The starting design is a nanobody set against a helical patch on its target, an archaeal rhodanese domain-containing protein.

Target sequence: MQNIEYEEALAVAKQNGKKLVWLGSEPTDYIRSLLDLEEEVIEAADPMEMLNAPKEELLKYEGSVLVCYHGNTSAFVSEMIKDKHGIETFNLKGGITSIVGEIF

Starting nanobody: QVQLQESGGGLVQAGGSLRLSCAASGSNISFFSVGWYRQAPGKQRELVAVIIGDDPLYADSVKGRFTISRDNAKNTVYLQMDSLRPEDTAVYYCNARDAEDPSVQYWGQGTQVTVSS

Predicted complex (target, then binder):
């Protein structure tokens, strides 16, 4: 699993032809608005679905940046899919709270 | 060196309940993401539930029936299994991954759960 800072995350995902992948429970429209992002740069995925998916369904995430609130769930998922299937992703270190602070 | 010891497995009738325990030694369990996996004969080991920080995740097949929890004072993670079904029959394994470097992981030796009809 590779940690990445926000300053690089958008550019790296774009270079790979990929998106930020939001793993939290909030709608992507909310997260996109919170981060002031364009519509096409973020998508949602369910972390448990990713953990249980076959390799073929996960190949689309190769080179993506996984994102959650604090960077813990996304780190776990990133390492699990690498360990099980050899699929490489980035983890947004500290999650969205590293960008906007604690929301609670 | 971190060691994980499962307990609480056994034979139970369908509709019954069991509570599995994963006791950690050699480190503080709060430094880990702790999960329960199961493996039935002839099947691949599958993730059942994991607790990441205070956030649980569950496989769809066990949602609403199983509850994972952590007791930091006892250095133990639990899997409360309710409304058990014959298809829940498996060896259940505890796994802990370091929260900061999840490539570092430890496995328990497993506990058998058998659900009879």
């Amino acid at each position: 699993m590779q940690n990445i800072e926000y300053e690089e995350a958008l550019a790296v995902a774009k270079q790979n032809g990929k998106k930020l992948v939001w793993l939290g429970s909030e709608p992507t429209d909310y997260i996109r608005s919170l981060l002031d992002l364009e519509e096409e740069v973020i998508e949602a995925a369910d972390p448990m679905e990713m953990l249980n998916a076959p390799k073929e369904e996960l190949l689309k995430y190769e080179g993506s940046v996984l994102v959650c609130y604090h960077g813990n769930t996304s780190a776990f998922v990133s390492e699990m899919i690498k360990d099980k299937h050899g699929i490489e992703t980035f983890n947004l270190k500290g999650g969205i709270t590293s960008i906007v602070g604690e929301i609670f | 060196q971190v060691q994980l010891q499962e307990s609480g497995g056994g034979l139970v009738q369908a509709g019954g309940s069991l509570r599995l325990s994963c006791a950690a030694s050699g480190s503080n369990i709060s430094f880990f993401s702790v999960g329960w996996y199961r493996q039935a004969p002839g099947k691949q080991r599958e993730l059942v539930a994991v607790i990441i920080g205070d956030d649980p995740l569950y496989a769809d097949s066990v949602k609403g029936r199983f509850t994972i929890s952590r007791d930091n004072a006892k250095n133990t993670v639990y899997l409360q299994m309710d409304s058990l079904r014959p298809e829940d029959t498996a060896v259940y394994y505890c796994n802990a991954r370091d929260a900061e470097d999840p490539s570092v992981q430890y496995w328990g030796q497993g506990t058998q759960v058998t659900v009879s009809s």

Numbering runs sequentially along each chain, with no antibody scheme applied. All structures and binding outcomes here are computed predictions, not measurements.

The nanobody's S33 in CDR1, V50 and I52 in CDR2, and R97 in CDR3 gather around the target's F76. I52 also reaches the target's N72 and T73, while R97 lies against M80 and forms a salt bridge with D83. From the framework, Y37 meets the target's M80, and L47 meets M48 and L51. In the loops, L57 rests on the target's P47, and P102 on M1 and E79. All mutations below are in the nanobody.

## Trial 1: I52L+L57E

I52L+L57E, both in CDR2, is predicted to diminish binding sharply. L52 keeps the target's F76 but loses N72 and T73, and the charged E57 lies against M48 instead of P47. The nanobody's L47 also loses M48, although P102 gains A75 and F76. Either the altered branching at 52 or the charge beside a nonpolar patch could be responsible.

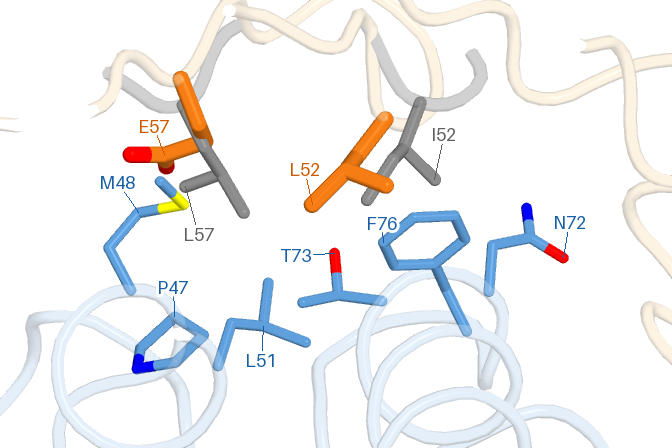
I52L+L57E near target residues P47, M48, L51, N72, T73 and F76, with old side chains in gray, new ones in orange and the target's residues in blue. Dashes in these pictures mark polar contacts in a single prediction; the discussion ignores those that don't recur across predictions.

## Trial 2: P102L

P102L, in CDR3, is predicted to boost binding. Proline touched the target's M1 and E79, whereas leucine gives up M1, keeps E79 and adds A75 and F76. Its longer nonpolar side chain probably covers this hydrophobic spot more fully. The nanobody's L47 also gains a backbone hydrogen bond to the target's N52. This becomes the best design so far.

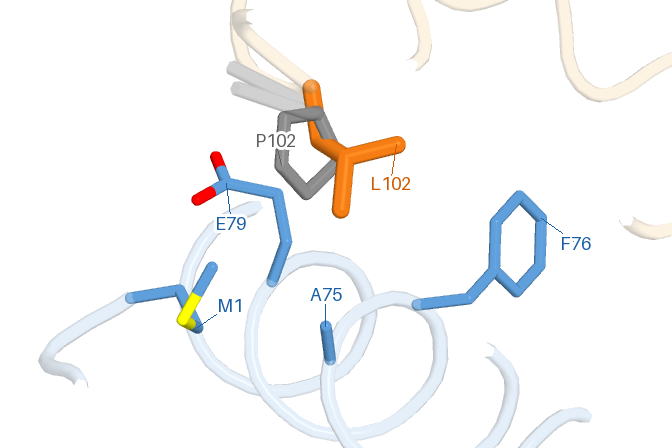
P102L with the target's M1, A75, F76 and E79.

## Trial 3: S103F

With S103F, the next position along CDR3, predicted binding diminishes. Serine only grazed the target's E79, and phenylalanine merely brushes E79 and D83. A large hydrophobic ring may be poorly suited to this acidic edge, though such faint contacts explain little. The mutation is dropped.

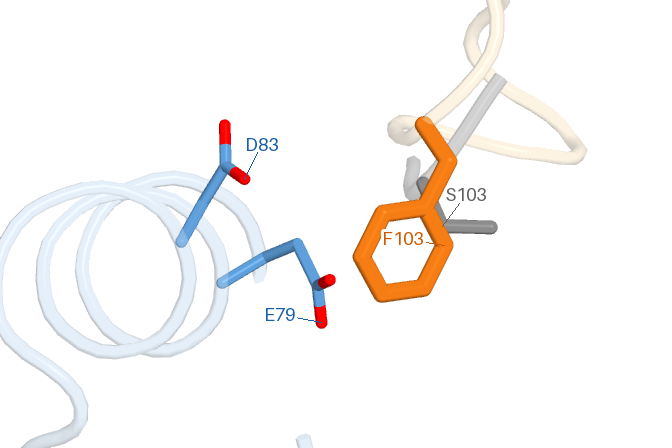
S103F with the target's E79 and D83.

## Trial 4: S33H+S103G

S33H+S103G leaves predicted binding about the same. In CDR1, histidine lies against the target's F76 as serine did, and G103 still just skims E79. Neither finds a new partner, and the pair is not kept.

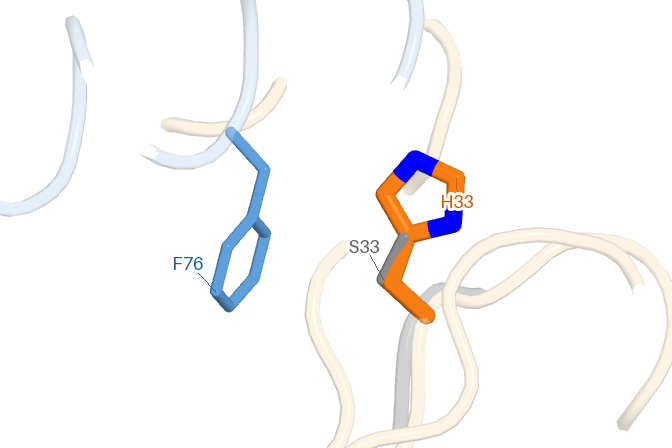
S33H with the target's F76.

## Trial 5: F31L+P56L

F31L+P56L, in CDR1 and CDR2, is predicted to boost binding. Neither position is in lasting contact with the target, before or after, but the nanobody's D55 gains a hydrogen bond to the target's T73. Replacing the neighboring proline may let the loop place D55 better, although the two mutations cannot be credited separately. Both join P102L in the best design so far.

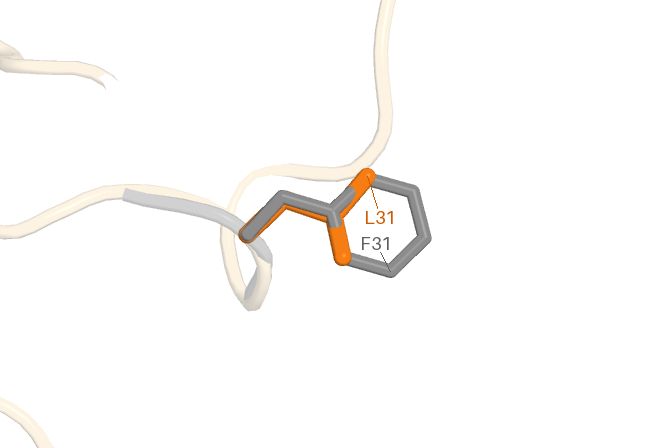
F31L, with no target residue near enough to be drawn.

## Trial 6: E100A

E100A makes no real difference to predicted binding. This CDR3 position does not engage the target as either glutamate or alanine, so removing its charge breaks no contact. E100 stays.

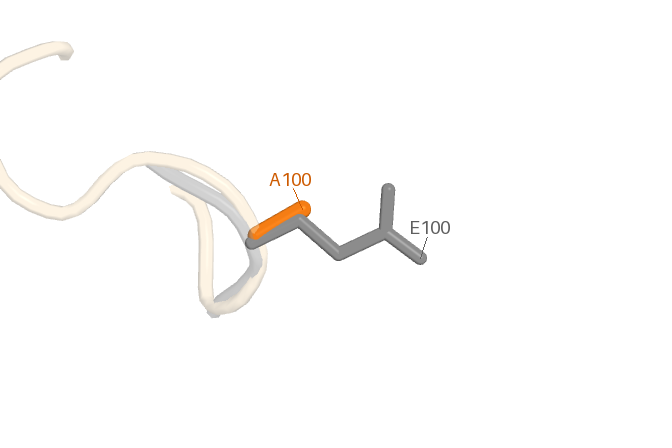
E100A, with no target residue within drawing range.

## Trial 7: L57P+L102Y

The pair L57P+L102Y is predicted to diminish binding. P57 trades the target's P47 for M48, while Y102 meets A75, F76 and E79 just as leucine did. Proline might constrain CDR2, or tyrosine might fit less snugly, but the trial cannot tell these apart. Both leucines remain.

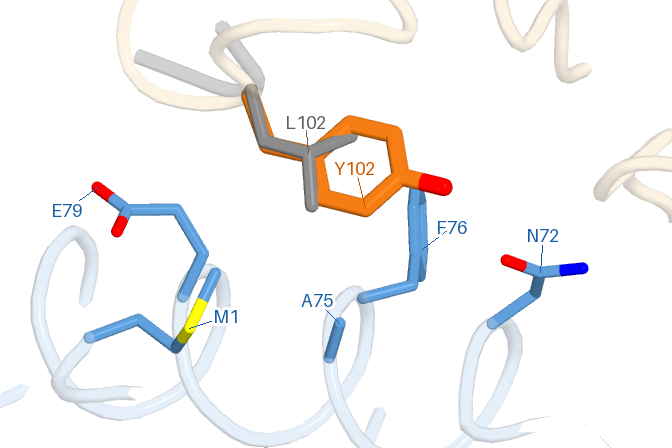
L102Y among the target's M1, N72, A75, F76 and E79.

## Trial 8: N28T

Predicted binding holds steady with N28T. This swaps one small polar residue for another in a part of CDR1 that makes no persistent contact with the target, and it is not adopted.

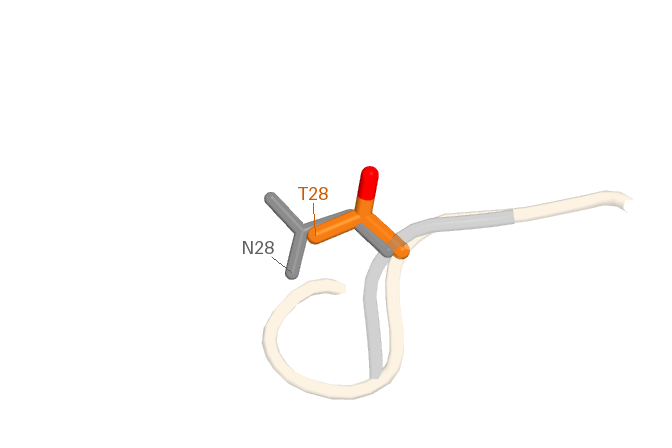
N28T, with no target residue close enough to show.

## Trial 9: I52K

I52K is predicted to diminish binding greatly. Isoleucine spanned the target's N72, T73 and F76, but lysine retains only N72, and the nanobody shifts on the target. Its S33 comes away from F76, and its L47 loses both L51 and the hydrogen bond to N52. A compact hydrophobic side chain here seems to help seat the whole interface, a job for which flexible, charged lysine is ill suited. I52 stays.

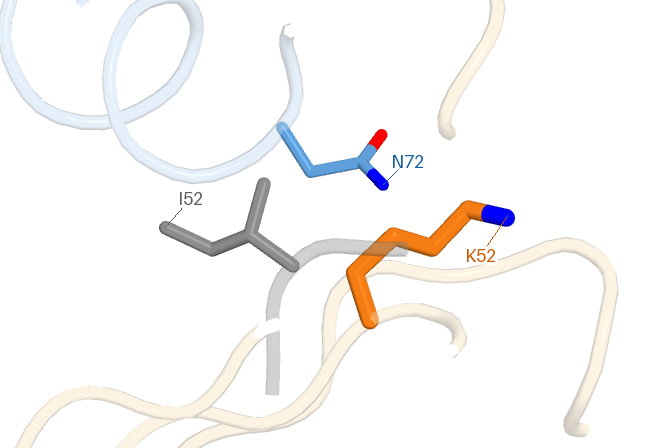
I52K with the target's N72, the old binder laid onto the new pose.

## Trial 10: D55E

After D55E, predicted binding is essentially unchanged. Glutamate makes a hydrogen bond to the target's T73 just as aspartate did, suggesting that either length of acidic side chain can serve in this part of CDR2. D55 is retained.

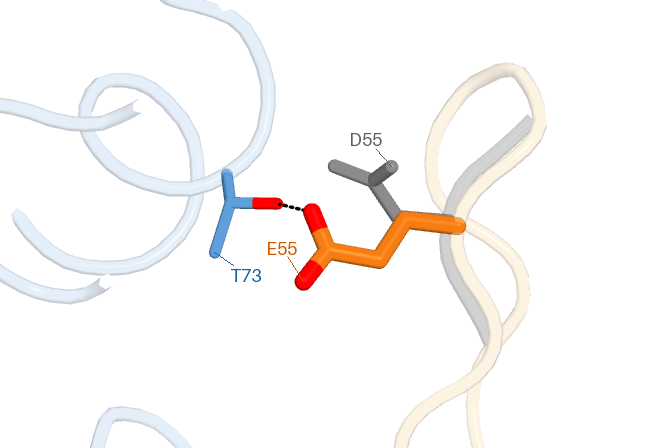
D55E with the target's T73.

## Trial 11: N28T+G53R

N28T+G53R has little effect on predicted binding. Position 28 remains out of contact, while arginine in CDR2 reaches the target's N72, which glycine did not. The added contact brings no evident gain, perhaps because pinning down a long side chain has its own cost. Neither mutation is kept.

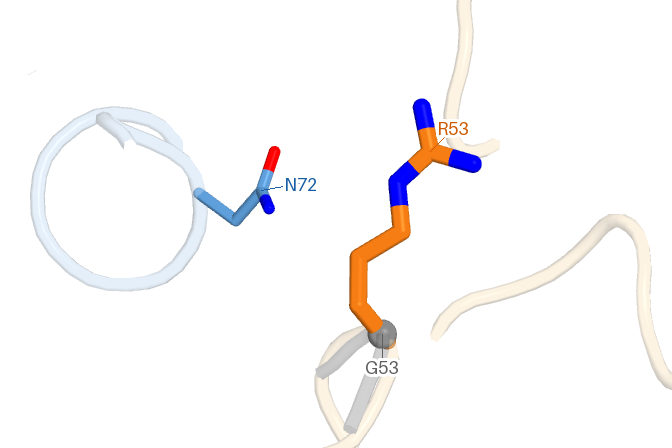
G53R with the target's N72.

## Trial 12: A59S

With A59S, predicted binding stays level. Alanine and serine alike only graze the target's M48 and N52 from this CDR2 position, and the added hydroxyl finds no hydrogen bond across the interface. A59 remains.

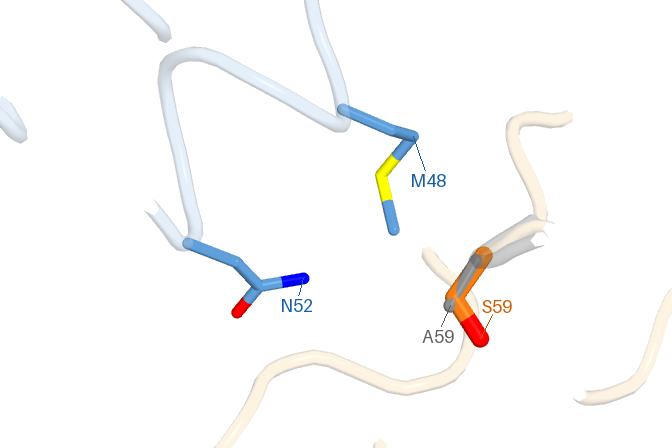
A59S with the target's M48 and N52.

## Trial 13: I52L+S103T

For I52L+S103T, binding is predicted to diminish steeply. L52 holds the target's T73 and F76 but loses N72, and the nanobody's R97 loses F76. T103 brushes E79 much as serine did. I52L is never tested alone, but its presence in trial 1 as well suggests that isoleucine's shape matters along with its hydrophobicity. The pair is discarded.

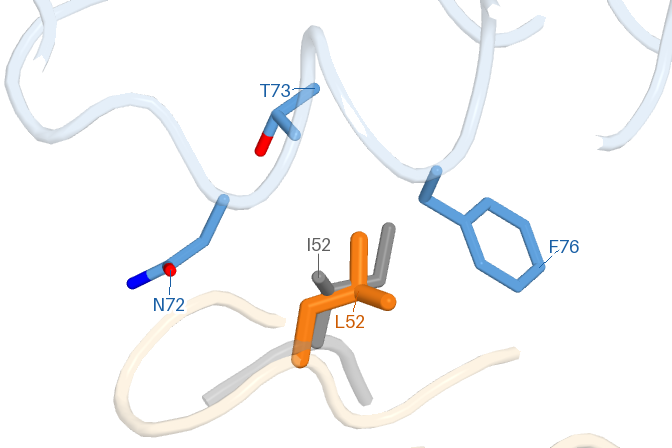
I52L with the target's N72, T73 and F76.

## Trial 14: A59I

A59I leaves predicted binding roughly where it was. Isoleucine settles against the target's M48, which alanine only skimmed, and the nanobody's L57 now reaches M48 too. However, the nanobody's D60 ends up near the target's E49, and repulsion between these acids may offset the extra packing. The mutation is not carried forward.

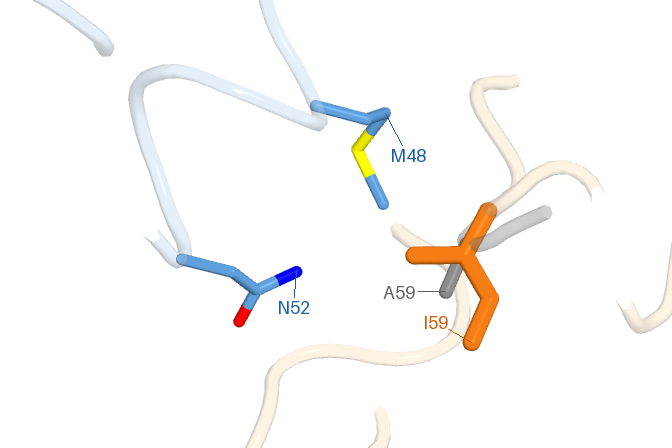
A59I with the target's M48 and N52.

## Trial 15: I52Y+S103E

I52Y+S103E is predicted to diminish binding. Y52 keeps the target's T73 and F76 and hydrogen-bonds to T73, but loses N72. E103 presses its negative charge against the target's D83, and the nanobody's D60 approaches the target's acidic D46 and E49.

Although L57 gains T73, the nanobody's D55 loses its hydrogen bond there, R97 loses F76, and L102 loses A75. Disturbed packing and charge repulsion could both contribute, and neither mutation is kept.

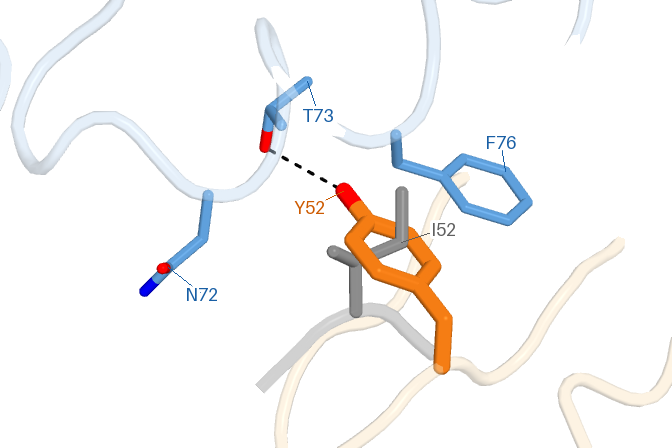
I52Y with the target's N72, T73 and F76.

## Trial 16: I29V+G53R

I29V+G53R produces no clear change in predicted binding. Position 29 in CDR1 has no stable target contact with either side chain, and R53 again reaches the target's N72 without evident benefit. The pair is left out.

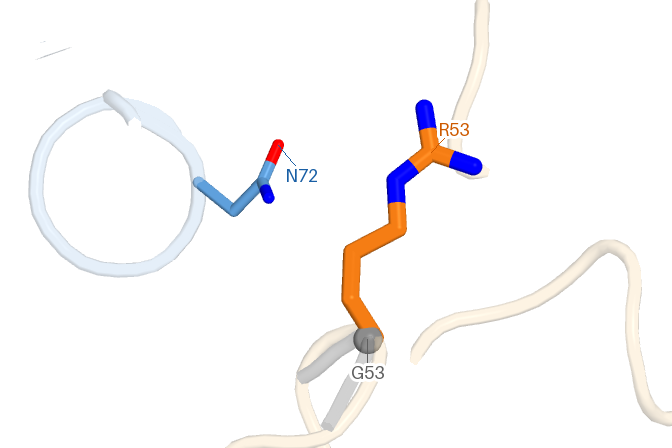
G53R beside the target's N72.

## What the target wants

The best design overall carries F31L+P56L+P102L. It is predicted to bind better than the starting nanobody, and its interface is modeled with confidence.

Final nanobody: QVQLQESGGGLVQAGGSLRLSCAASGSNISLFSVGWYRQAPGKQRELVAVIIGDDLLYADSVKGRFTISRDNAKNTVYLQMDSLRPEDTAVYYCNARDAEDLSVQYWGQGTQVTVSS

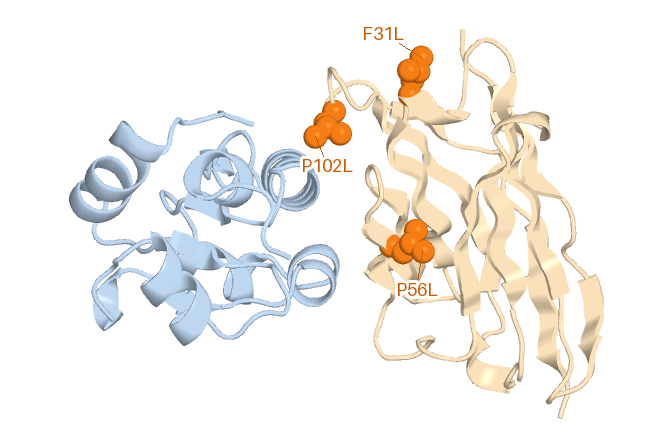
The final complex, with the target in pale blue, the nanobody in pale orange and the side chains that differ from the start as orange spheres.

The predictions favor close, largely nonpolar packing around the target's F76, supplied by the nanobody's S33, V50, I52, R97 and L102. Isoleucine is preferred at 52, where it spans the target's N72, T73 and F76. At 102, leucine does better than proline, probably by covering A75 and F76. The leucines at 31 and 56 help as a pair, apparently indirectly.

Alongside this core, the favored design keeps L47 against the target's M48 and L51, with a backbone hydrogen bond to N52, and L57 against P47. Its polar links include an acid at 55, aspartate or glutamate, bonded to T73, and the salt bridge from R97 to D83. V50, L47 and R97 are never varied, so their importance rests on contacts alone. Positions 28, 29, 33, 53, 59 and 100 tolerate the changes tried, with no predicted gain.

The clearest things to avoid are lysine at 52 and phenylalanine at 103. With less certainty, because the evidence comes from paired mutations, the predictions also favor leaving I52 and L57 alone, keeping 103 small, and placing no negative charge beside the target's D46, E49 or D83.